The target was a CBS domain containing protein, and the binder was a nanobody (VHH). The site was a largely helical surface, with exposed leucine, alanine and valine side chains alongside polar and charged residues.

Target sequence: MSRYQYVRDIMAKPVLTTTPDTALNVALGTMLQKRIHRLPVVDSSNPNKVVGIVTERNLRLAADSPFLEESAQEVLEHLAKHKVGEIMRSSVTTVTEDASIVEAAKMMRVSNVGGVPVLDKQGQLVGIITRTDMIDHLIRVLEPLDEGQRE

Starting nanobody: DVQLVESGGGLVQPGGSLRLSCAASGRTFSKLDMGWFRQAPGKEREFVVAILADGSTFDAVSLEGRFTISRDNAKNTVYLQINSLRPEDTAVYYCASIPAGLWVLLFFPRLWDYWGQGTLVTVSS

In silico complex, binder last:
Amino acid sequence: MSRYQYVRDIMAKPVLTTTPDTALNVALGTMLQKRIHRLPVVDSSNPNKVVGIVTERNLRLAADSPFLEESAQEVLEHLAKHKVGEIMRSSVTTVTEDASIVEAAKMMRVSNVGGVPVLDKQGQLVGIITRTDMIDHLIRVLEPLDEGQRE
Amino acid sequence: DVQLVESGGGLVQPGGSLRLSCAASGRTFSKLDMGWFRQAPGKEREFVVAILADGSTFDAVSLEGRFTISRDNAKNTVYLQINSLRPEDTAVYYCASIPAGLWVLLFFPRLWDYWGQGTLVTVSS
């Protein structure tokens, strides 16, 4: 019954992104408002070109520097002065939209990441696939089997 | 100066519901963002939900939407509705406040200004 399905079939699109020039407080606000834990970072001049990834953890570490500020207002001002490009990871694990869901799951496990940007054949950003997308897919596949077994 | 007093904690059965209240005293309630945190034994205090002065809400994604916050500005009170309670929800629940406009700092308990004394929620196993 199961066959390989492609990343494009379950990936999230459109993908929310940020740029290296985006202030840290803006990137963090986006994550909170959209309930996401990471943003692909795209080139400021080419929104289809992934140049990095920034995570909620990266932003929390930047804000939790005890030698900089102690007040909430001072922490916010620090986040506003600094940019995504200063803390992003430039070495980004990605998958293609034509990859199987199994290949993407294995990549996420080996790289110990909760989400990876999805590229087309030209290397342009077309989506993101996350651990949550994998779990949702598993539920979709298994739920009919559970209901059929109860017959 | 803001004083926060939680109430409504107690013993509940798994799958049950509970409503916590946080009464705030002070003249600045309408200028505060309000939140709930919890601390299980042996663990660090963690963010649960917040409600901004403008009524916007944010919750911890890991709690699967089971925690709903509301505020009543006329009574200077914040409420936490907890549904589908599980044994792992057993903790002391704290109400806290931070000046409005600093909502991007929700993850950082140390940056919140005022805290209540806490109310214990125990979910029987």

Residues are numbered sequentially along each chain, not by an antibody scheme. All structures and binding effects here were computed, and experiments would be needed to confirm them.

In the starting model, the nanobody's CDR3 loop laid hydrophobic side chains across the target's helices around Leu32, Arg60 and Ala72. CDR2 met target Leu32, Gln33 and Arg35, and the binder's framework residue Val61 also rested on that arginine. Each design was made from the best one so far, called the reference, and compared with it.

## Design 1: W103D

The first swap put aspartate in place of CDR3 Trp103, which lay against target Gly29, Leu32 and Gln33. Following W103D, the nanobody was predicted to bind about as tightly as the reference, and the swap was not kept.

Asp103 touched only target Leu32. Elsewhere, binder Thr57 gained a backbone hydrogen bond to target Arg35 and binder Phe108 reached target Asp64 and Val75, while some other packing disappeared. This rearrangement may have offset the loss of the ring.

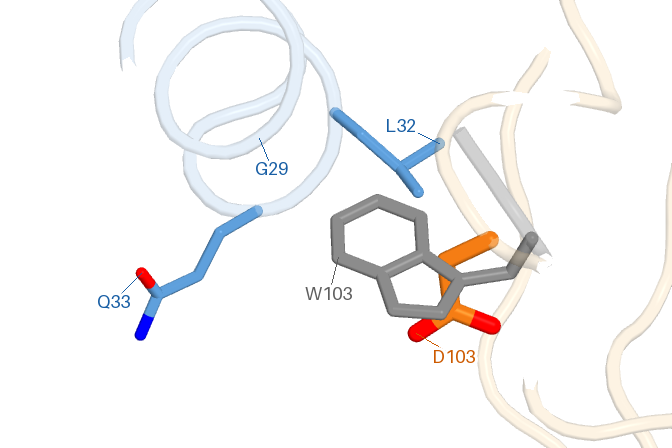
W103D beside target Gly29, Leu32 and Gln33, with the old side chain in gray, the new one in orange and the target's residues in blue. Each close-up shows one of several predicted models, with close polar atoms joined by dashes; the text goes by what most predictions agree on, which may be fewer bonds.

## Design 2: F108D

CDR3 Phe108, which rested on target Arg60 and Ala63, became aspartate. With F108D, the modelled grip on the target was far worse, so phenylalanine stayed.

The variant could not be placed reliably on the target. An acid near an arginine can look attractive, but the ring probably covered nonpolar surface where a short, charged side chain would be costly to bury.

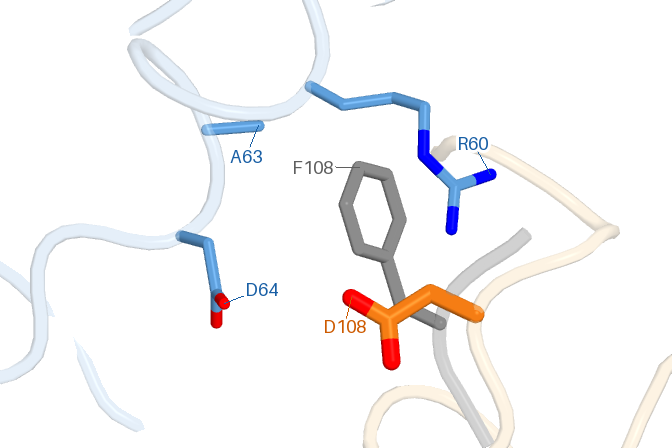
F108D laid onto the earlier design's pose, with target Arg60, Ala63 and Asp64.

## Design 3: G101Y

Tyrosine replaced CDR3 Gly101, which had no consistent contact with the target. For G101Y, the prediction was looser binding, and the swap was dropped.

No trustworthy pose emerged to explain the result. Glycine permits tight turns and takes little room, so a bulky ring may have disturbed the loop's shape.

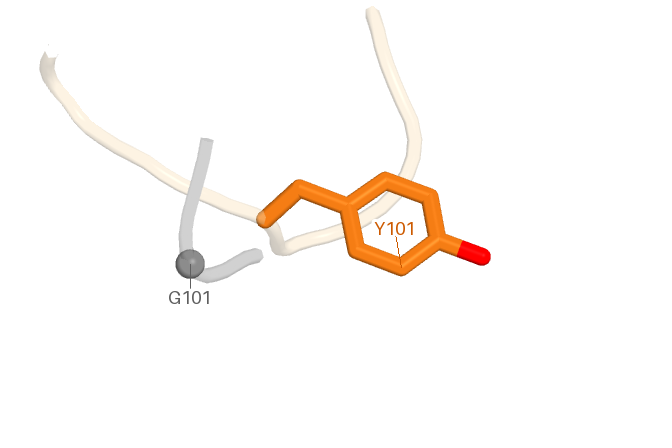
G101Y, with no target residue near enough to be drawn.

## Design 4: S56R and L111F

CDR2 Ser56, which had no steady partner on the target, became arginine, while CDR3 Leu111, which touched target Ala72 and Val75, became phenylalanine. In predicted binding, the double variant was improved, and it became the reference.

Arg56 only grazed target Gln33, and Phe111 kept the leucine's partners. Binder Phe108 gained contact with target Asp64, while binder Val104 and Phe107 lost target Leu28. The ring at 111 may have covered its hydrophobic patch more fully, but neither swap was tested alone, so neither could take the credit.

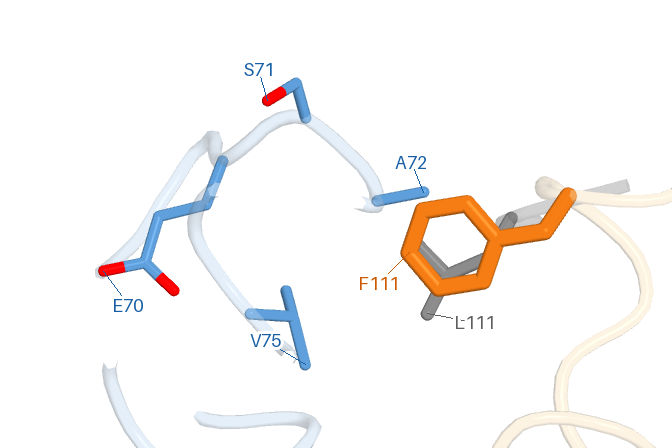
L111F with target Glu70, Ser71, Ala72 and Val75.

## Design 5: W103Y

Binder Trp103, still against target Gly29, Leu32 and Gln33, was changed to tyrosine. The nanobody carrying W103Y underperformed the reference in computed binding and was set aside.

Tyr103 stayed on target Leu32 and hydrogen-bonded to Gln33, but no longer reached Gly29. The new bond apparently did not repay the lost packing, although ring size could not be the whole story, since aspartate had been tolerated in the starting nanobody.

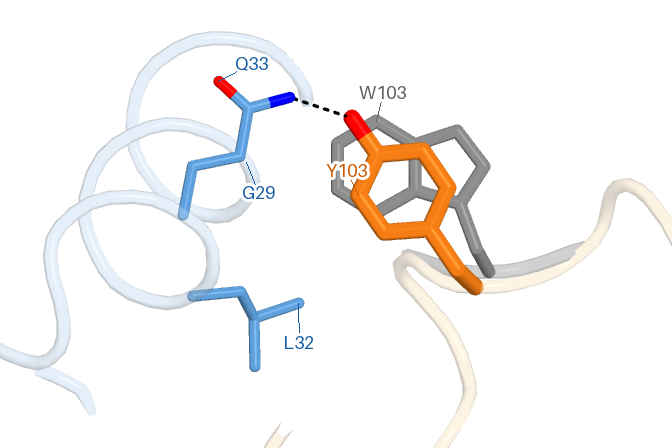
W103Y with target Gly29, Leu32 and Gln33.

## Design 6: W103H

Histidine was next to replace binder Trp103 over target Gly29, Leu32 and Gln33. Following W103H, the nanobody was expected to bind far less tightly, and tryptophan remained.

His103 merely brushed target Leu32. One reading of all the swaps here was that losing tryptophan's coverage hurt unless contacts formed elsewhere, as they had with aspartate. That design had a different reference, however, so the comparison was tentative.

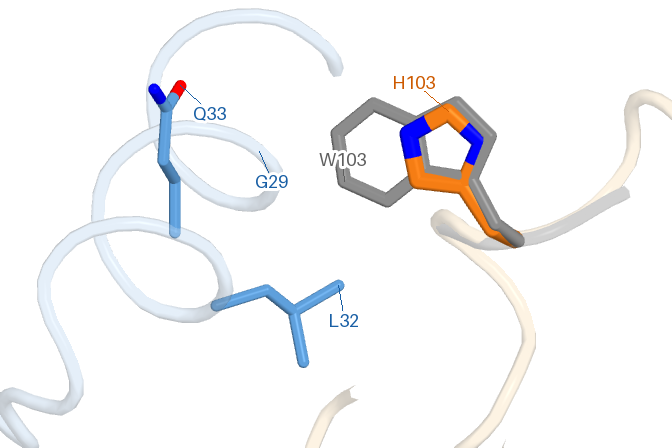
W103H with target Gly29, Leu32 and Gln33.

## Design 7: D59E

CDR2 Asp59, which formed a salt bridge with target Arg35, was lengthened to glutamate. With D59E, the predicted grip was about the same, and the reference stood.

Glu59 made only glancing contact with that arginine. Keeping a negative charge nearby may have been enough, even without a well-formed salt bridge.

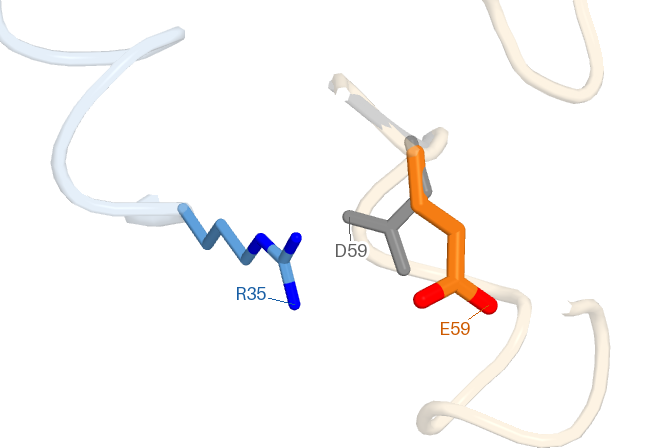
D59E with target Arg35.

## Design 8: L105V and F111Y

In CDR3, valine replaced Leu105, which touched target Ala72 and Leu76, and tyrosine replaced Phe111, which touched target Ala72 and Val75. For this pair, modelled binding was far looser, and both swaps were discarded.

The complex had no dependable pose. Valine shortened one hydrophobic side chain and tyrosine added a hydroxyl near nonpolar surface, so either or both could have been responsible.

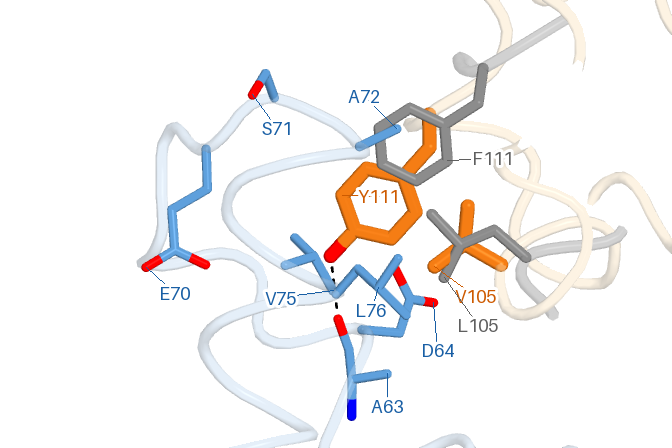
L105V and F111Y with nearby target residues, including Ala72, Val75 and Leu76.

## Design 9: F58Y

CDR2 Phe58, lying on target Leu32 and Gln33, became tyrosine. In computed binding, the F58Y variant was essentially unchanged, and it was not carried forward.

Tyr58 kept the same partners, which suggested that the ring did the work and the hydroxyl was simply accommodated.

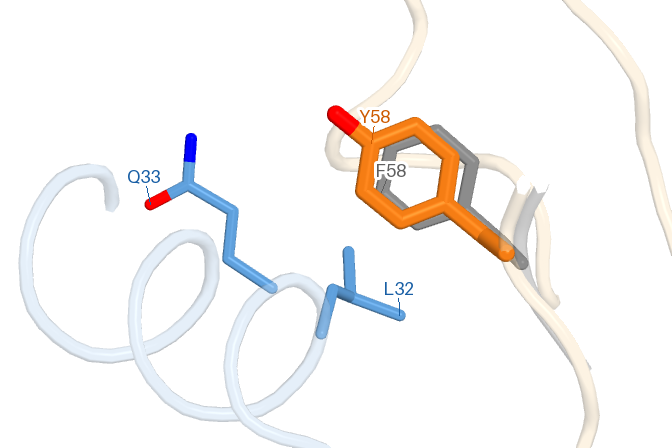
F58Y with target Leu32 and Gln33.

## Design 10: F111T

Binder Phe111, on target Ala72 and Val75, was swapped for threonine. Carrying F111T, the nanobody fell short of the reference in predicted binding, so phenylalanine was retained.

Thr111 still reached both residues, but binder Leu102 lost target Ala72 and binder Leu105 lost target Leu76. A large nonpolar side chain at 111 may have helped seat the rest of the loop on this helix.

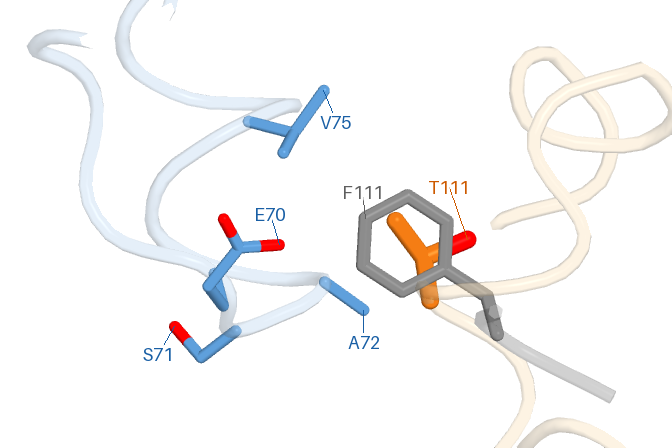
F111T with target Glu70, Ser71, Ala72 and Val75.

## Design 11: L102Y

CDR3 Leu102, which touched target Ala72 and Leu76, became tyrosine. Following L102Y, the nanobody was predicted to bind more tightly, and this design became the reference.

Tyr102 kept those partners and added target Gln73, although binder Val61 slipped off target Arg35. The broad ring probably covered more of the helix than leucine could.

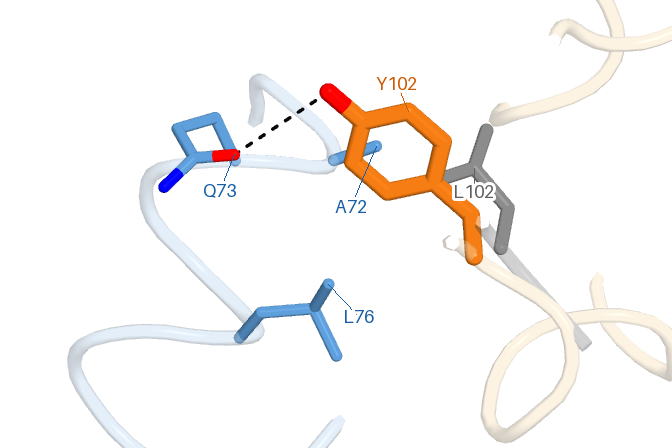
L102Y with target Ala72, Gln73 and Leu76.

## Design 12: F107Y

Tyrosine replaced CDR3 Phe107, which sat against target Leu32 and Arg60. With F107Y, the computed grip was about the same, and the swap was not adopted.

Tyr107 touched the same residues, and binder Val61 returned to target Arg35. The added hydroxyl seemed to find no useful partner.

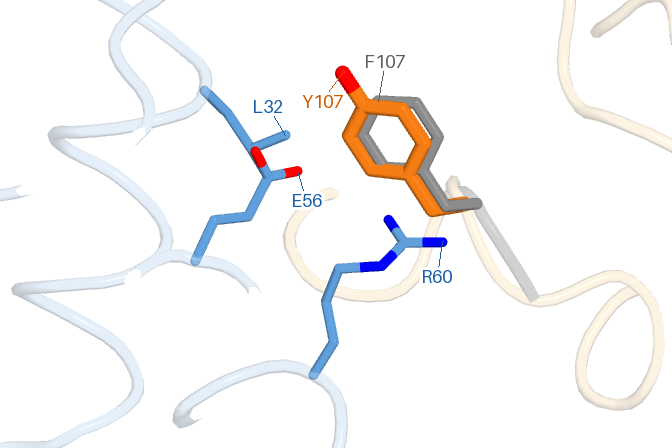
F107Y with target Leu32, Glu56 and Arg60.

## Design 13: I98L

CDR3 Ile98, which made no lasting contact with the target, became leucine. For I98L, predicted binding was much like that of the reference, which stayed in place.

Leu98 also stayed off the target. Binder Val61 regained target Arg35, while binder Arg110 lost a hydrogen bond to the backbone of target Glu70. A conservative swap outside the contact surface plausibly had little net effect.

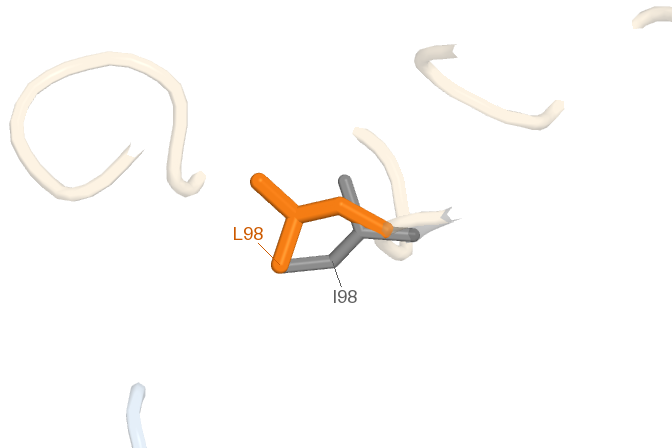
I98L, with no target residue near enough to be drawn.

## Design 14: D113N

CDR3 Asp113, also without a steady target partner, became asparagine. The nanobody carrying D113N roughly matched the reference in modelled binding and was not kept.

Asn113 found no partner either, so the charge at this position appeared to matter little to the interface.

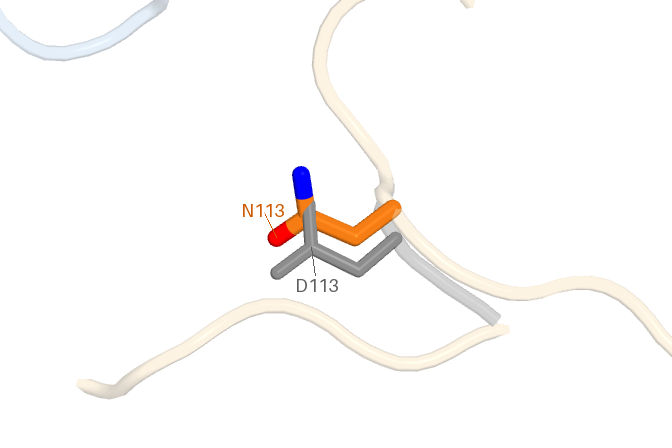
D113N, with no target residue near enough to be drawn.

## Design 15: F107T

Binder Phe107, against target Leu32 and Arg60, was changed to threonine. Following F107T, the nanobody was expected to bind more tightly, and it became the reference.

Thr107 gave up the ring's packing and hydrogen-bonded to target Arg60, while binder Val61 regained target Arg35. That valine contact had also returned with tyrosine at 107, without benefit. The likelier explanation was therefore that threonine held its hydroxyl where the arginine could use it, whereas the much longer tyrosine did not.

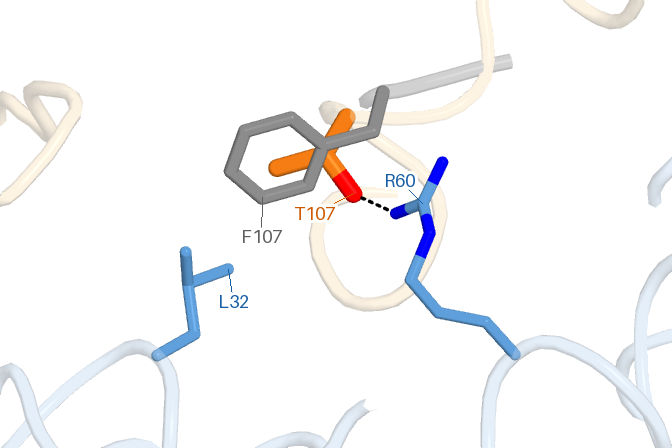
F107T with target Leu32 and Arg60.

## Design 16: Y102F

Binder Tyr102 lay on target Ala72, Gln73 and Leu76, and by now also hydrogen-bonded to Gln73. Swapping it for phenylalanine removed the hydroxyl. With Y102F, the predicted grip was about the same, and tyrosine stayed.

Phe102 kept the packing without the hydrogen bond. This suggested that the earlier gain over leucine had come mainly from the aromatic ring.

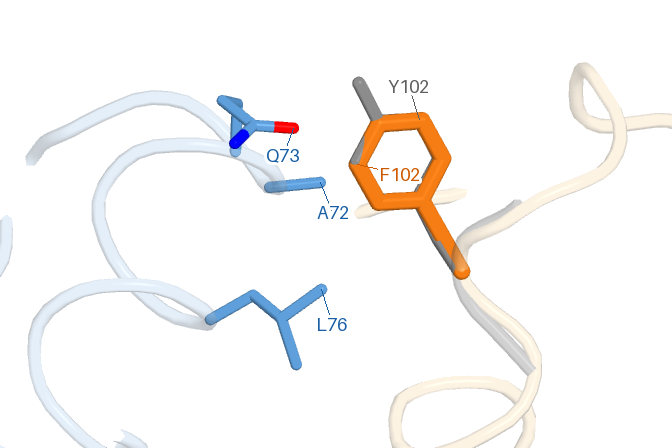
Y102F with target Ala72, Gln73 and Leu76.

## Design 17: R110G

Glycine replaced CDR3 Arg110, which hydrogen-bonded to the backbone of target Ala63 and lay against target Asp64 in a salt bridge. For R110G, computed binding was far looser, so arginine was retained.

No reliable arrangement of the complex was found. Glycine could supply none of those side-chain interactions, and it may also have made the loop too flexible.

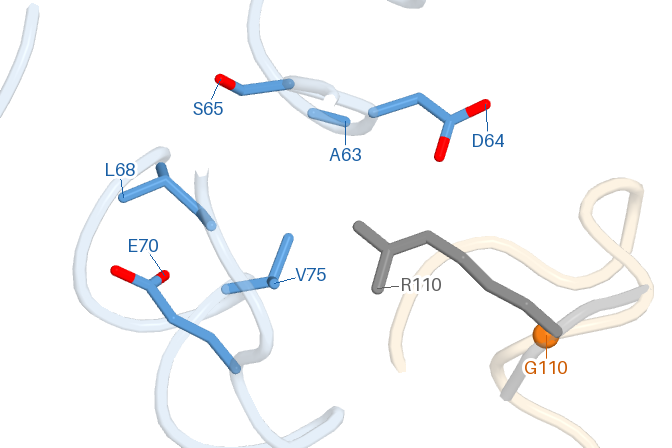
R110G laid onto the earlier design's pose, with target residues including Ala63, Asp64 and Glu70.

## Design 18: D59I

Binder Asp59, the salt-bridge partner of target Arg35, became isoleucine. In predicted binding, the D59I variant was severely impaired, and it was rejected.

Its position on the target was uncertain. Since glutamate had been tolerated, the likely problem was trading a negative charge for a branched, nonpolar side chain beside the arginine.

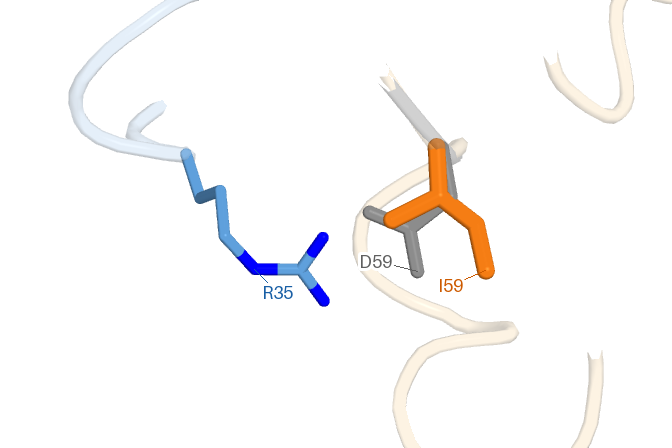
D59I laid onto the earlier design's pose, with target Arg35.

## The resulting nanobody

The best overall was design 15, carrying S56R, L102Y, F107T and L111F. It was predicted to bind far better than the starting nanobody, with moderate confidence in its modelled interface.

Final sequence: DVQLVESGGGLVQPGGSLRLSCAASGRTFSKLDMGWFRQAPGKEREFVVAILADGRTFDAVSLEGRFTISRDNAKNTVYLQINSLRPEDTAVYYCASIPAGYWVLLTFPRFWDYWGQGTLVTVSS

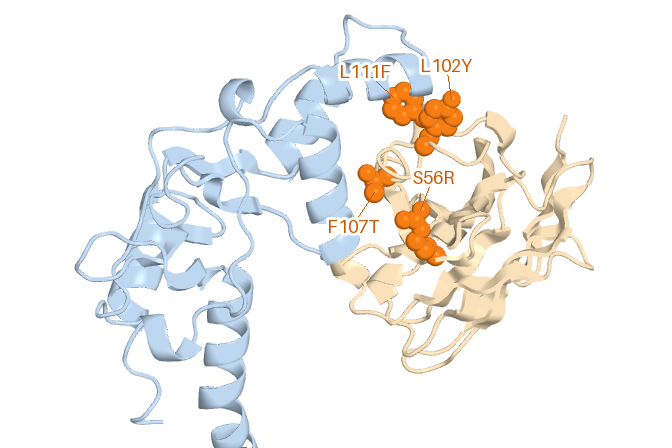
The whole final complex, with the target in pale blue, the binder in pale orange and the side chains that differ from the start as orange spheres.

Against the target helix bearing Ala72, Val75 and Leu76, the predictions favored broad hydrophobic cover from CDR3: tyrosine or phenylalanine at 102, with Leu105 and Phe111 alongside. Around target Leu32 and Gln33, they supported keeping binder Trp103 and either phenylalanine or tyrosine at 58. Near target Arg60, they favored a small hydrogen-bonding threonine at binder position 107 next to the ring of Phe108. They also favored opposite charges, with binder Arg110 facing target Asp64 and an acid at binder position 59 facing target Arg35.

The predictions argued against aspartate at binder position 108, glycine at 110, isoleucine at 59, threonine at 111 and the pairing of L105V with F111Y. They also disfavored the smaller rings at 103, although aspartate there was tolerated in the starting nanobody. Binder Gly101 fared better than tyrosine despite having no steady target contact, which suggested preserving the shape of the loop along with the side chains it presented.